On one strand of this target an isoleucine sits between two lysines, a small greasy spot in a strongly basic stretch. The neighbouring helix offers more of the same mixture, with leucine and alanine beside lysine and arginine. The target is small ubiquitin-related modifier (SUMO) from Bilateria, possibly just one domain of it, a small protein that cells attach to other proteins. The binder is an 87-residue helical miniprotein, changed a few residues at a time. Each step is compared with the reference, meaning the best design so far. Structures and outcomes alike are computed, and no experiment has checked them.

Target sequence: MGDEKKSNETEHINLKVLGQDNAVVQFKIKKHTPLRKLMGAYCERAGLSMQVVRFRFDGTPINETDTPTSLGMEEGDTIEVYQQQTGGYC

Starting binder sequence: PPNLSLDEIYDEVVRIVGEYADVIDEELMLRMVRRLVANASRAEIEELIARAKAQLEREQAAKNKSPDRIENARISIKLLQEALAAQ

Backbone model:
Amino acid sequence: MGDEKKSNETEHINLKVLGQDNAVVQFKIKKHTPLRKLMGAYCERAGLSMQVVRFRFDGTPINETDTPTSLGMEEGDTIEVYQQQTGGYC
Amino acid sequence: PPNLSLDEIYDEVVRIVGEYADVIDEELMLRMVRRLVANASRAEIEELIARAKAQLEREQAAKNKSPDRIENARISIKLLQEALAAQ
């Protein structure tokens, strides 16, 4: 039954990406698409580098190979973005 | 905004939708489409919508249907309709 839908190119869910500035960006992503593509799209839109941000779902870090399906994400779920401060302010 | 022909505008909408089909940022795509049609008349945007609907019909009638191309055509129609409504 896992492949009954196997229409991996036709199933999208809406996910929200919540930034630390309280801004929300909504994406539709195919359930089998690696989340690295969403993370990249967010960074490009926000003007951020993938090297300085971290993404979490339900408190758990998201790996680049994770998919909405592998993490059990549902319609309307939220991904949280945190900037990793690697240098002190001077 | 460039002086693009309707054919060029249509091709760019199709390119945008196809490029982002796996991860869709509808707000960004709508802004891109609205910029493309910023100087187009209402009648010109309606012609673009008609072309997108005709493309959807062709994809639905194809012997070897592509769910991706069908969905992309639907997204193109939606974006153009939303751009028209925003005028």
């Amino acid at each position: 039954m896992g492949d009954e839908k196997k229409s991996n190119e036709t199933e999208h869910i809406n996910l929200k990406v919540l930034g630390q500035d309280n801004a929300v960006v909504q994406f539709k992503i195919k359930k089998h698409t690696p989340l690295r593509k969403l993370m990249g799209a967010y960074c490009e839109r926000a003007g951020l580098s993938m090297q300085v941000v971290r993404f979490r779902f339900d408190g758990t870090p998201i790996n680049e190979t994770d998919t909405p399906t592998s993490l059990g994400m549902e319609e309307g779920d939220t991904i949280e973005v945190y900037q990793q401060q690697t240098g002190g302010y001077c | 905004p460039p002086n693009l022909s309707l054919d060029e505008i249509y091709d760019e909408v199709v390119r945008i939708v196809g490029e982002y089909a796996d991860v869709i940022d509808e707000e960004l795509m709508l802004r891109m489409v609205r910029r493309l049609v910023a100087n187009a008349s209402r009648a010109e945007i309606e012609e673009l919508i008609a072309r997108a609907k005709a493309q959807l019909e062709r994809e639905q009638a194809a012997k070897n249907k592509s769910p991706d191309r069908i969905e992309n055509a639907r997204i193109s129609i939606k974006l153009l309709q939303e751009a028209l409504a925003a005028q």

In that numbering the isoleucine is the target's I29, between K28 and K30, and the helix carries K37, L38, A41, E44 and R45.

Any binding penalty from D25Y, which puts a tyrosine in the loop between the binder's first two helices? Yes, a plain one is predicted. Neither the starting design nor the variant settles into a modelled placement that can be trusted, so there are no contacts to compare. What is certain is the chemistry of the swap: a negative charge gives way to a large, neutral aromatic ring. On a target this basic, losing an acid may matter. D25 stays.

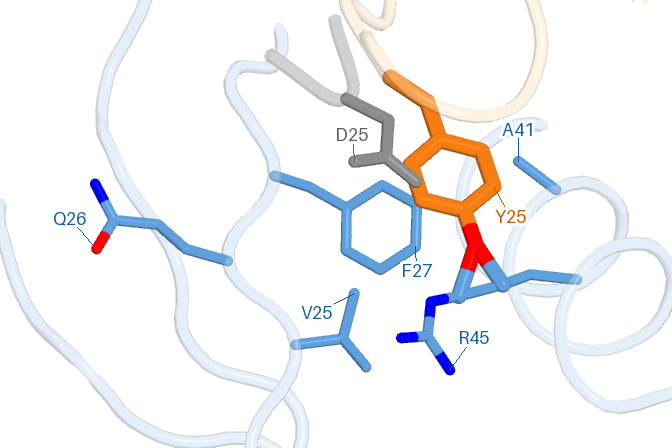
Close-up of D25Y, with the old side chain in gray, the new one in orange, and the target's V25, Q26, F27, A41 and R45 in blue. Dashes in these pictures mark polar contacts in a single prediction; a bond that most other predictions lack is treated as absent in the text.

Does D68Y, near the start of the binder's fourth helix, compromise binding relative to the reference? Yes, the prediction is plainly worse. It is the same exchange, aspartate for tyrosine, at a different place, and again neither model gives a dependable interface to read. The loss of negative charge is a reasonable suspect, but only a suspect. The reference is still the starting design.

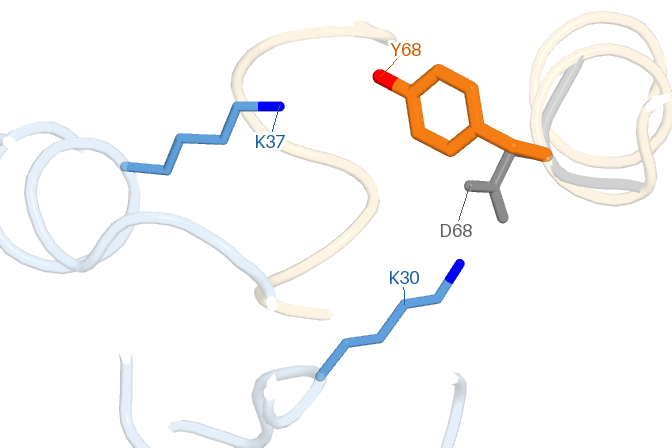
Close-up of D68Y, with the old binder laid onto the new pose and the target's K30 and K37 drawn.

What happens to binding of the target when the binder carries I24E, a glutamate for an isoleucine in that same first loop? Binding probably improves, by a plain margin. The model now also settles on a believable placement, in which E24 lies against the target's K28. Isoleucine has no charge to offer a lysine, whereas glutamate does, and that attraction probably contributes. This is a single substitution, so the predicted gain belongs to it. I24E is carried forward, and from here the reference has contacts worth reading.

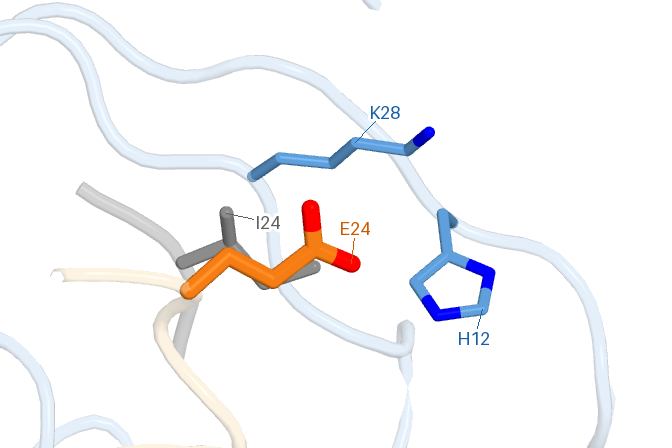
Close-up of I24E beside the target's H12 and K28.

Does E19K/L48I/E71D, spread over helices 1, 3 and 4, make this binder a better binder? No, a worse one, according to the prediction. In the reference, E19 forms a salt bridge with the target's R36 and rests against K37, while L48 and E71 have no lasting contact with the target. The variant loses its trustworthy placement. Putting a lysine where an acid faced two basic residues may well hurt, but three changes arrive together and none can be blamed alone. The reference keeps E19, L48 and E71.

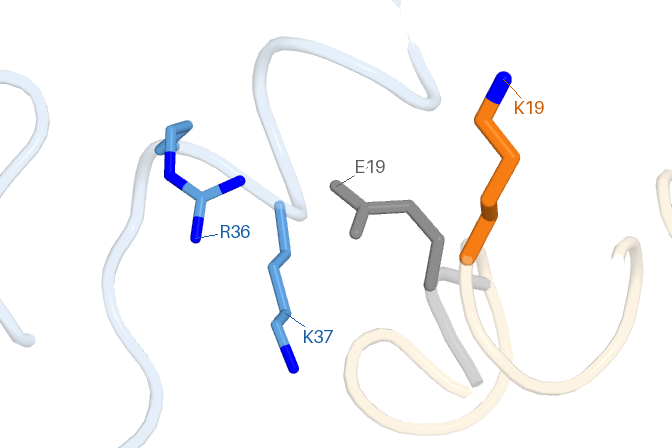
Close-up of E19K near the target's R36 and K37.

Does binding survive E19Q/V23E/E27N intact? No, it is expected to weaken greatly. In the reference, E19 pairs with R36, E27 on helix 2 pairs with the target's R45, and V23 in the first loop nestles against I29, K37 and L38. The substitutions remove two negative charges and place a new one where a greasy side chain met the target's isoleucine and leucine. Any of these could contribute, and with no reliable pose for the variant, they can't be separated. All three are dropped.

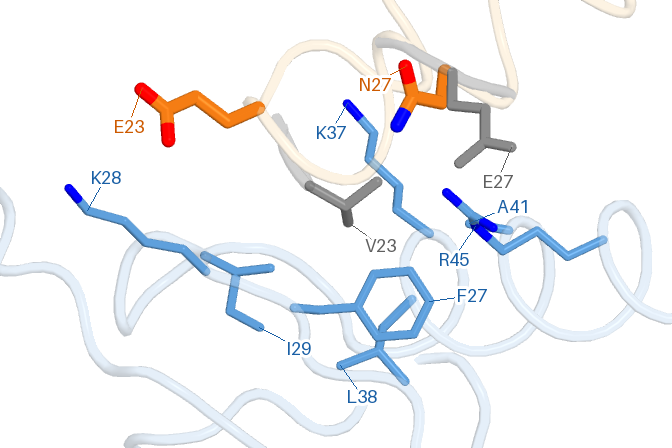
Close-up of V23E and E27N, with the variant laid onto the earlier design's pose beside the target's F27, K28, I29, K37, L38, A41 and R45.

Any binding penalty from V23I/D25H/E27K, which changes two loop positions and the start of helix 2? Yes, a large one is predicted. The reference holds the target's R45 with two acids, D25 and E27, and this variant has neither. Lysine at 27 would even bring like charge towards that arginine, which probably counts against it. V23I keeps the side chain greasy but makes it bulkier, and its own effect is hidden by the other two. The reference is unchanged.

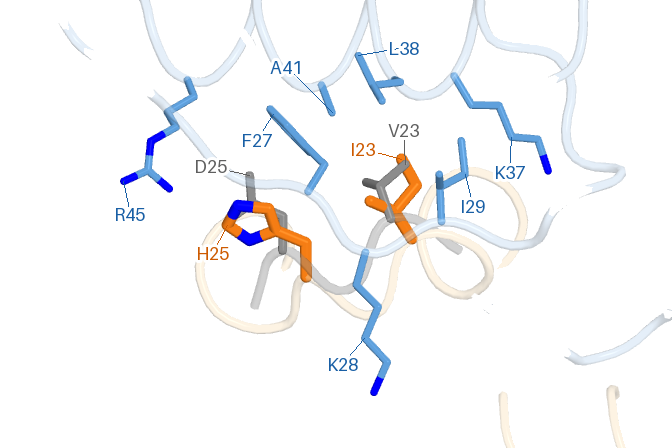
Close-up of V23I and D25H near the target's F27, K28, I29, K37, L38, A41 and R45.

Does M32H, on helix 2, compromise binding relative to the reference? Yes, the predicted binding is plainly weaker. M32 lies against the target's E44 in the reference, and the variant has no placement firm enough to show what H32 would touch. Histidine is more polar than methionine, so it may be a poorer fit for that contact. Here only one residue changes, so the predicted loss is its own. M32 stays.

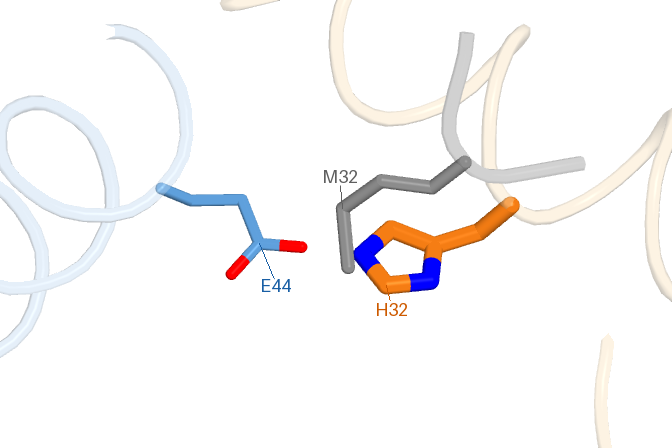
Close-up of M32H beside the target's E44.

What happens to binding of the target when the binder carries E19K/D22G/E71D? Binding probably improves, and by a large margin. K19 gives up the salt bridge with R36 and only grazes K37. D22 gives up its own salt bridge with K37, but as glycine it forms a backbone-to-backbone hydrogen bond with K30. D71 gains a salt bridge with K30, which E71 did not have. E24, itself untouched, now also reaches H12 and bonds backbone to backbone with K28.

Two of these substitutions, E19K and E71D, already appeared together in a losing step, alongside L48I instead of D22G. That makes D22G a strong candidate for the difference, since a glycine's lack of side chain may let the loop come close, though no variant tests it alone. All three are carried forward.

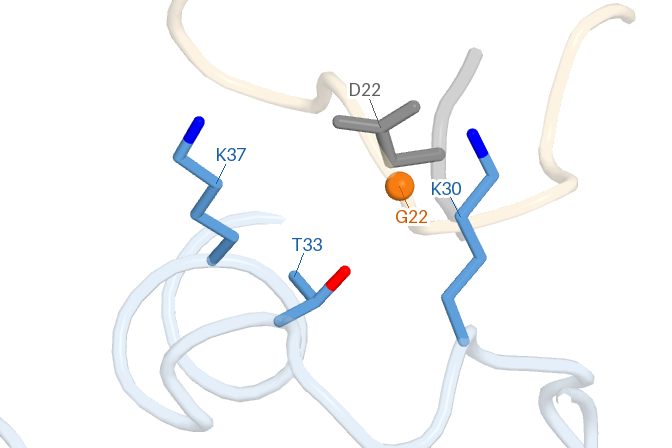
Close-up of D22G near the target's K30, T33 and K37.

Does G18A/A21F/D68N make this binder a better binder? No, a far worse one is predicted. G18, late in helix 1, uses its backbone to hydrogen-bond with the target's K37. A21 makes light contact with T33 and K37, and D68 just reaches K30. The substitutions add a little bulk at 18, a lot at 21, and remove a negative charge at 68. Crowding from the phenylalanine is a plausible cause, but the three are not separated. The reference stands.

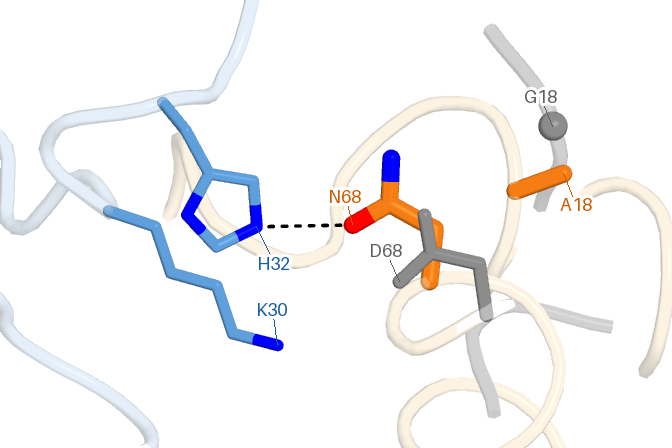
Close-up of D68N and G18A near the target's K30 and H32.

Does binding survive E24K/E27I/L28Y intact? No, the model expects it to weaken greatly. E24 hydrogen-bonds to H12 and lies along H12 and K28, E27 pairs with R45, and L28 on helix 2 covers A41, E44 and R45. With K24, a positive charge would face the target's lysine, and I27 has no charge to give the arginine. Losing both acids probably hurts, while the part played by the tyrosine at 28 stays unknown. None of the three is kept.

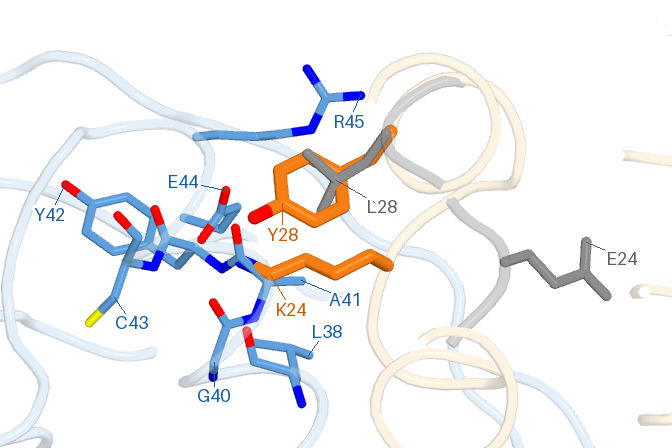
Close-up of L28Y and E24K, with the variant laid onto the earlier design's pose beside the target's L38, G40, A41, Y42, C43, E44 and R45.

Any binding penalty from S66D, in the loop just before helix 4? Yes, and the predicted penalty is large for a single residue. Neither S66 nor D66 makes a lasting contact with the target, so the contacts don't explain the result. It is a useful warning that a position away from the interface is not automatically free to change. S66 stays.

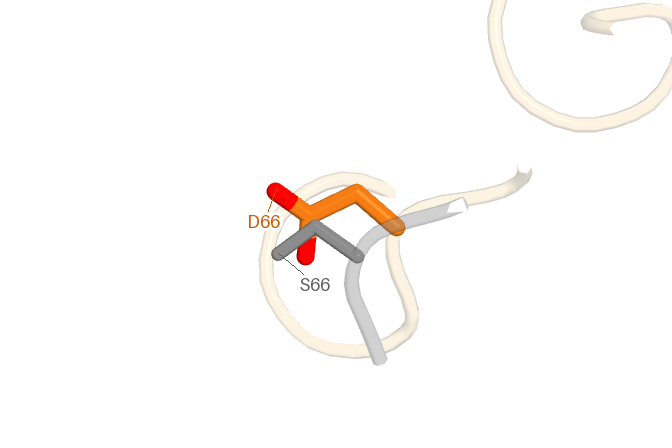
Close-up of S66D, with no target residue close enough to be drawn.

Does G22Q/V23Y/E24Q, three neighbours in the first loop, compromise binding relative to the reference? Yes, severely, by prediction. This short run carries much of the interface: G22 bonds through its backbone to K30, V23 fills in against I29, K37 and L38, and E24 engages H12 and K28. The variant adds bulk at 22 and 23 and takes the charge from 24. Any of these changes could unsettle the loop, and the joint result doesn't say which matters most. The reference keeps G22, V23 and E24.

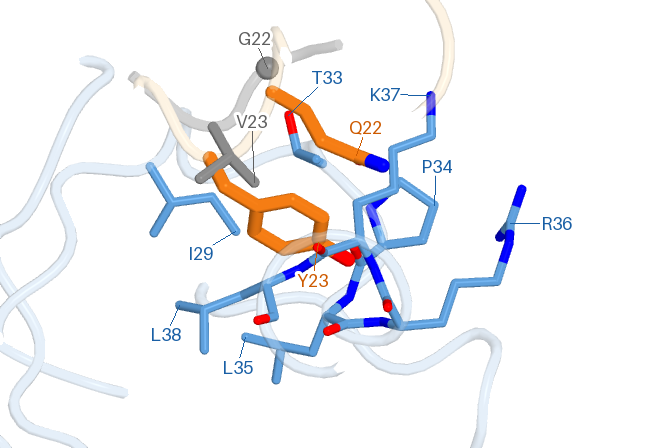
Close-up of V23Y and G22Q, with the variant laid onto the earlier design's pose beside the target's I29, T33, P34, L35, R36, K37 and L38.

What happens to binding of the target when the binder carries P1S/R15K/S76R, at the start of the chain, in helix 1 and in helix 4? Binding probably improves, by a plain margin. None of the three positions has a lasting contact with the target before or after. The differences appear elsewhere: D68 now forms a salt bridge with K30 and a hydrogen bond with H32, while Y20 on helix 1 no longer lies against G40. The new contacts of D68 suit its negative charge, but how distant substitutions bring them about is not visible in the contacts. All three join the reference.

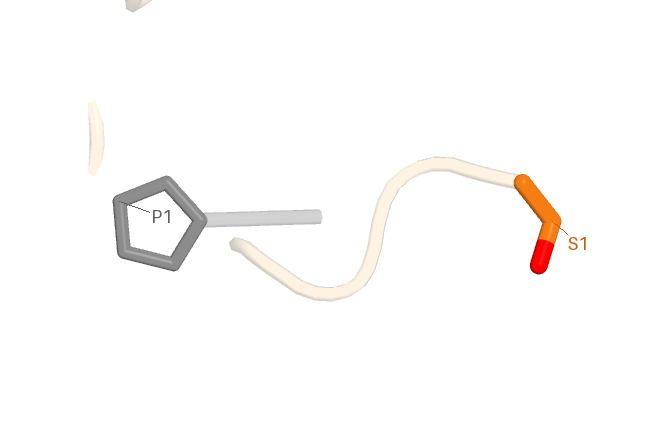
Close-up of P1S, with the old binder laid onto the new pose and no target residue close enough to be drawn.

Does G22W/V23M/D25W make this binder a better binder? No, the prediction is far worse. G22 and its backbone bond to K30, V23 with its greasy contacts, and D25 with its salt bridge to R45 are all replaced at once. Two tryptophans bring a great deal of bulk into a loop that sits close to the target, and one of them also costs an acid. Crowding and lost charge are both likely contributors. The loop stays as it was.

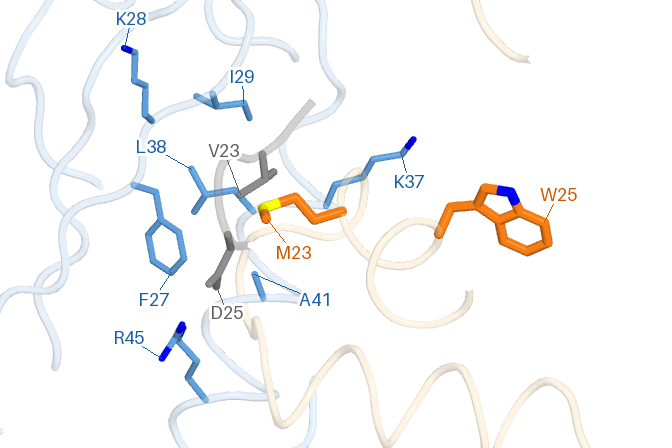
Close-up of V23M and D25W, with the variant laid onto the earlier design's pose beside the target's F27, K28, I29, K37, L38, A41 and R45.

Does binding survive R35V/L48I/R69K intact, with one substitution in each of helices 2, 3 and 4? Yes, the predicted binding is about level. None of these residues touches the target steadily, before or after, which fits the quiet result. The level outcome also makes L48I a less likely culprit in the earlier step that paired it with E19K and E71D. With no gain, the reference is not updated.

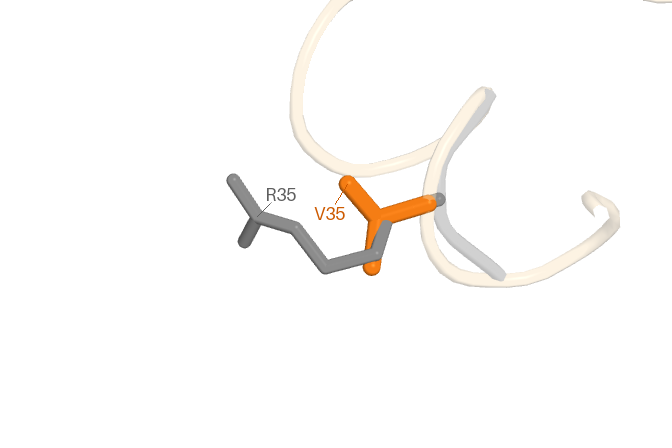
Close-up of R35V, with no target residue close enough to be drawn.

Any binding penalty from E24L/R31Y/D71E, in the first loop, helix 2 and helix 4? Yes, a large one is predicted. E24 loses the charge that suits H12 and K28. D71E keeps its charge but is longer than the aspartate that pairs with K30. R31 sits near the target's R45, like charge close to like, so replacing it might have been expected to help; in this company, any such benefit doesn't show. The loss of E24 is a likely contributor, not a proven one. Nothing is carried forward.

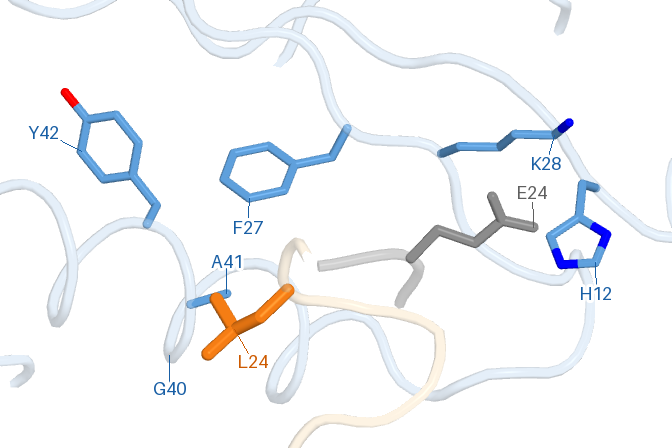
Close-up of E24L, with the variant laid onto the earlier design's pose beside the target's H12, F27, K28, G40, A41 and Y42.

Does E47R, a full reversal of charge on helix 3, compromise binding relative to the reference? No, it is predicted to match it. Neither side chain has a steady contact with the target, so there is probably little at the interface for the new charge to disturb. E47 remains, as the swap brings no gain.

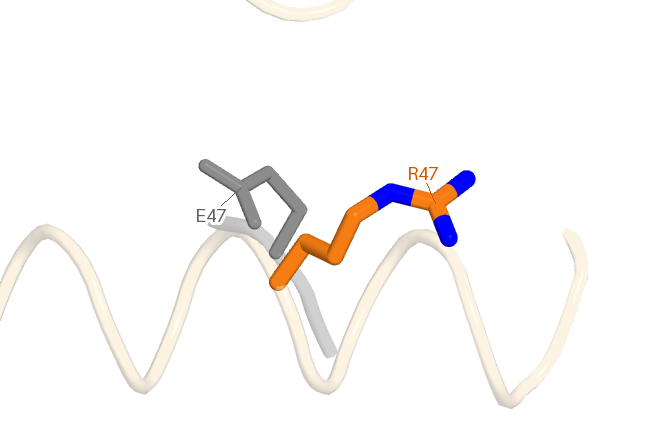
Close-up of E47R, with no target residue close enough to be drawn.

What happens to binding of the target when the binder carries Y20F/D25M/D71E? Binding probably deteriorates, and by a lot. Y20 lies against A41, D25 pairs with R45, and D71 pairs with K30. Phenylalanine keeps the ring and loses only the hydroxyl, and glutamate keeps the charge, so D25M is the most drastic change in chemistry. Losing that acid opposite an arginine may weigh most, though the step can't confirm it. The reference holds.

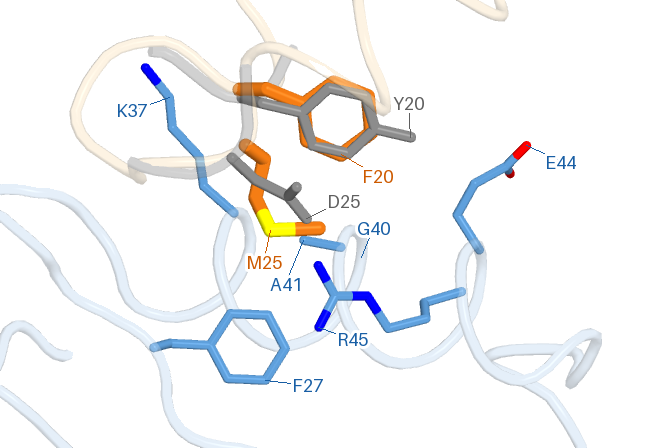
Close-up of Y20F and D25M near the target's F27, K37, G40, A41, E44 and R45.

Does Y20R/A21L/G22L make this binder a better binder? No, a far worse one is predicted. The reference has Y20 against A41, A21 lightly touching T33 and K37, and G22 bonded through its backbone to K30. Arginine swaps an aromatic ring for a positive charge on an already basic site, and the two leucines add bulk where small residues sat. Both effects probably hurt, and their shares are unknown. All three are dropped.

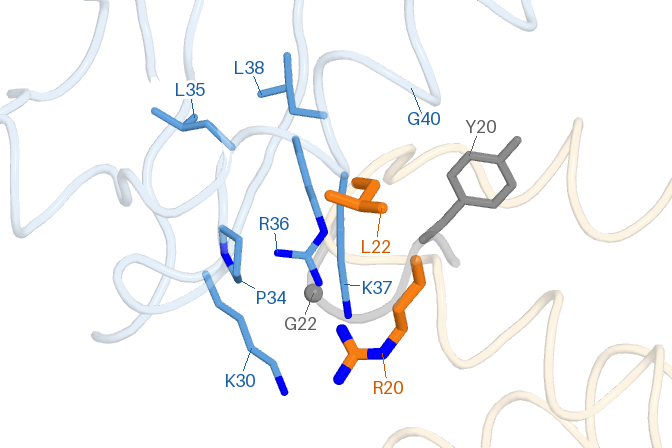
Close-up of G22L and Y20R, with the variant laid onto the earlier design's pose beside the target's K30, P34, L35, R36, K37, L38 and G40.

The best design is therefore the starting binder plus I24E, then E19K/D22G/E71D, then P1S/R15K/S76R. It is predicted to bind far better than the start, with a modelled interface that is now clear.

Final binder sequence: SPNLSLDEIYDEVVKIVGKYAGVEDEELMLRMVRRLVANASRAEIEELIARAKAQLEREQAAKNKSPDRIDNARIRIKLLQEALAAQ

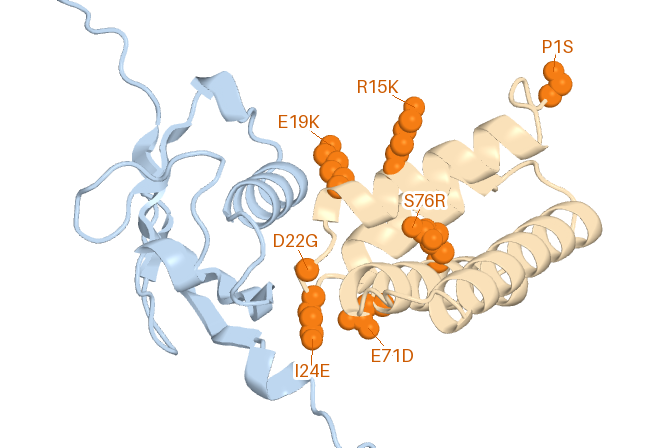
The whole final complex, with the target in pale blue, the binder in pale orange, and the side chains that differ from the start as orange spheres.

What does this target want from a binder? Above all, the predictions favor acids placed opposite its basic residues. E24 serves H12 and K28, D25 and E27 share R45, and D68 and D71 meet K30, with D68 also reaching H32. The evidence is firmest for E24, which improves on isoleucine by itself. D25 and D68 each fare worse when changed alone to tyrosine, though in a starting model too uncertain to read. The case for E27 rests on combined steps, as does the preference for aspartate over glutamate at 71.

Between the charges, the predictions favor a snug, greasy fit: V23 against I29, K37 and L38, with L28 and Y20 over the helix around A41. Every replacement tried at 23 is larger than valine, and every one sits in a losing combination. Small residues also look valuable at 18, 21 and 22, where G18 and G22 bond through their backbones, though here too the losing changes came in groups.

The things to avoid are neutral or basic side chains at the acidic positions, and bulk in the loop from 21 to 23. Position 19 is more forgiving than it first appears, since lysine is accepted there once its partners change. Positions 35, 47, 48 and 69 look tolerant of the swaps tried, but S66 shows that lying away from the target is no guarantee of freedom.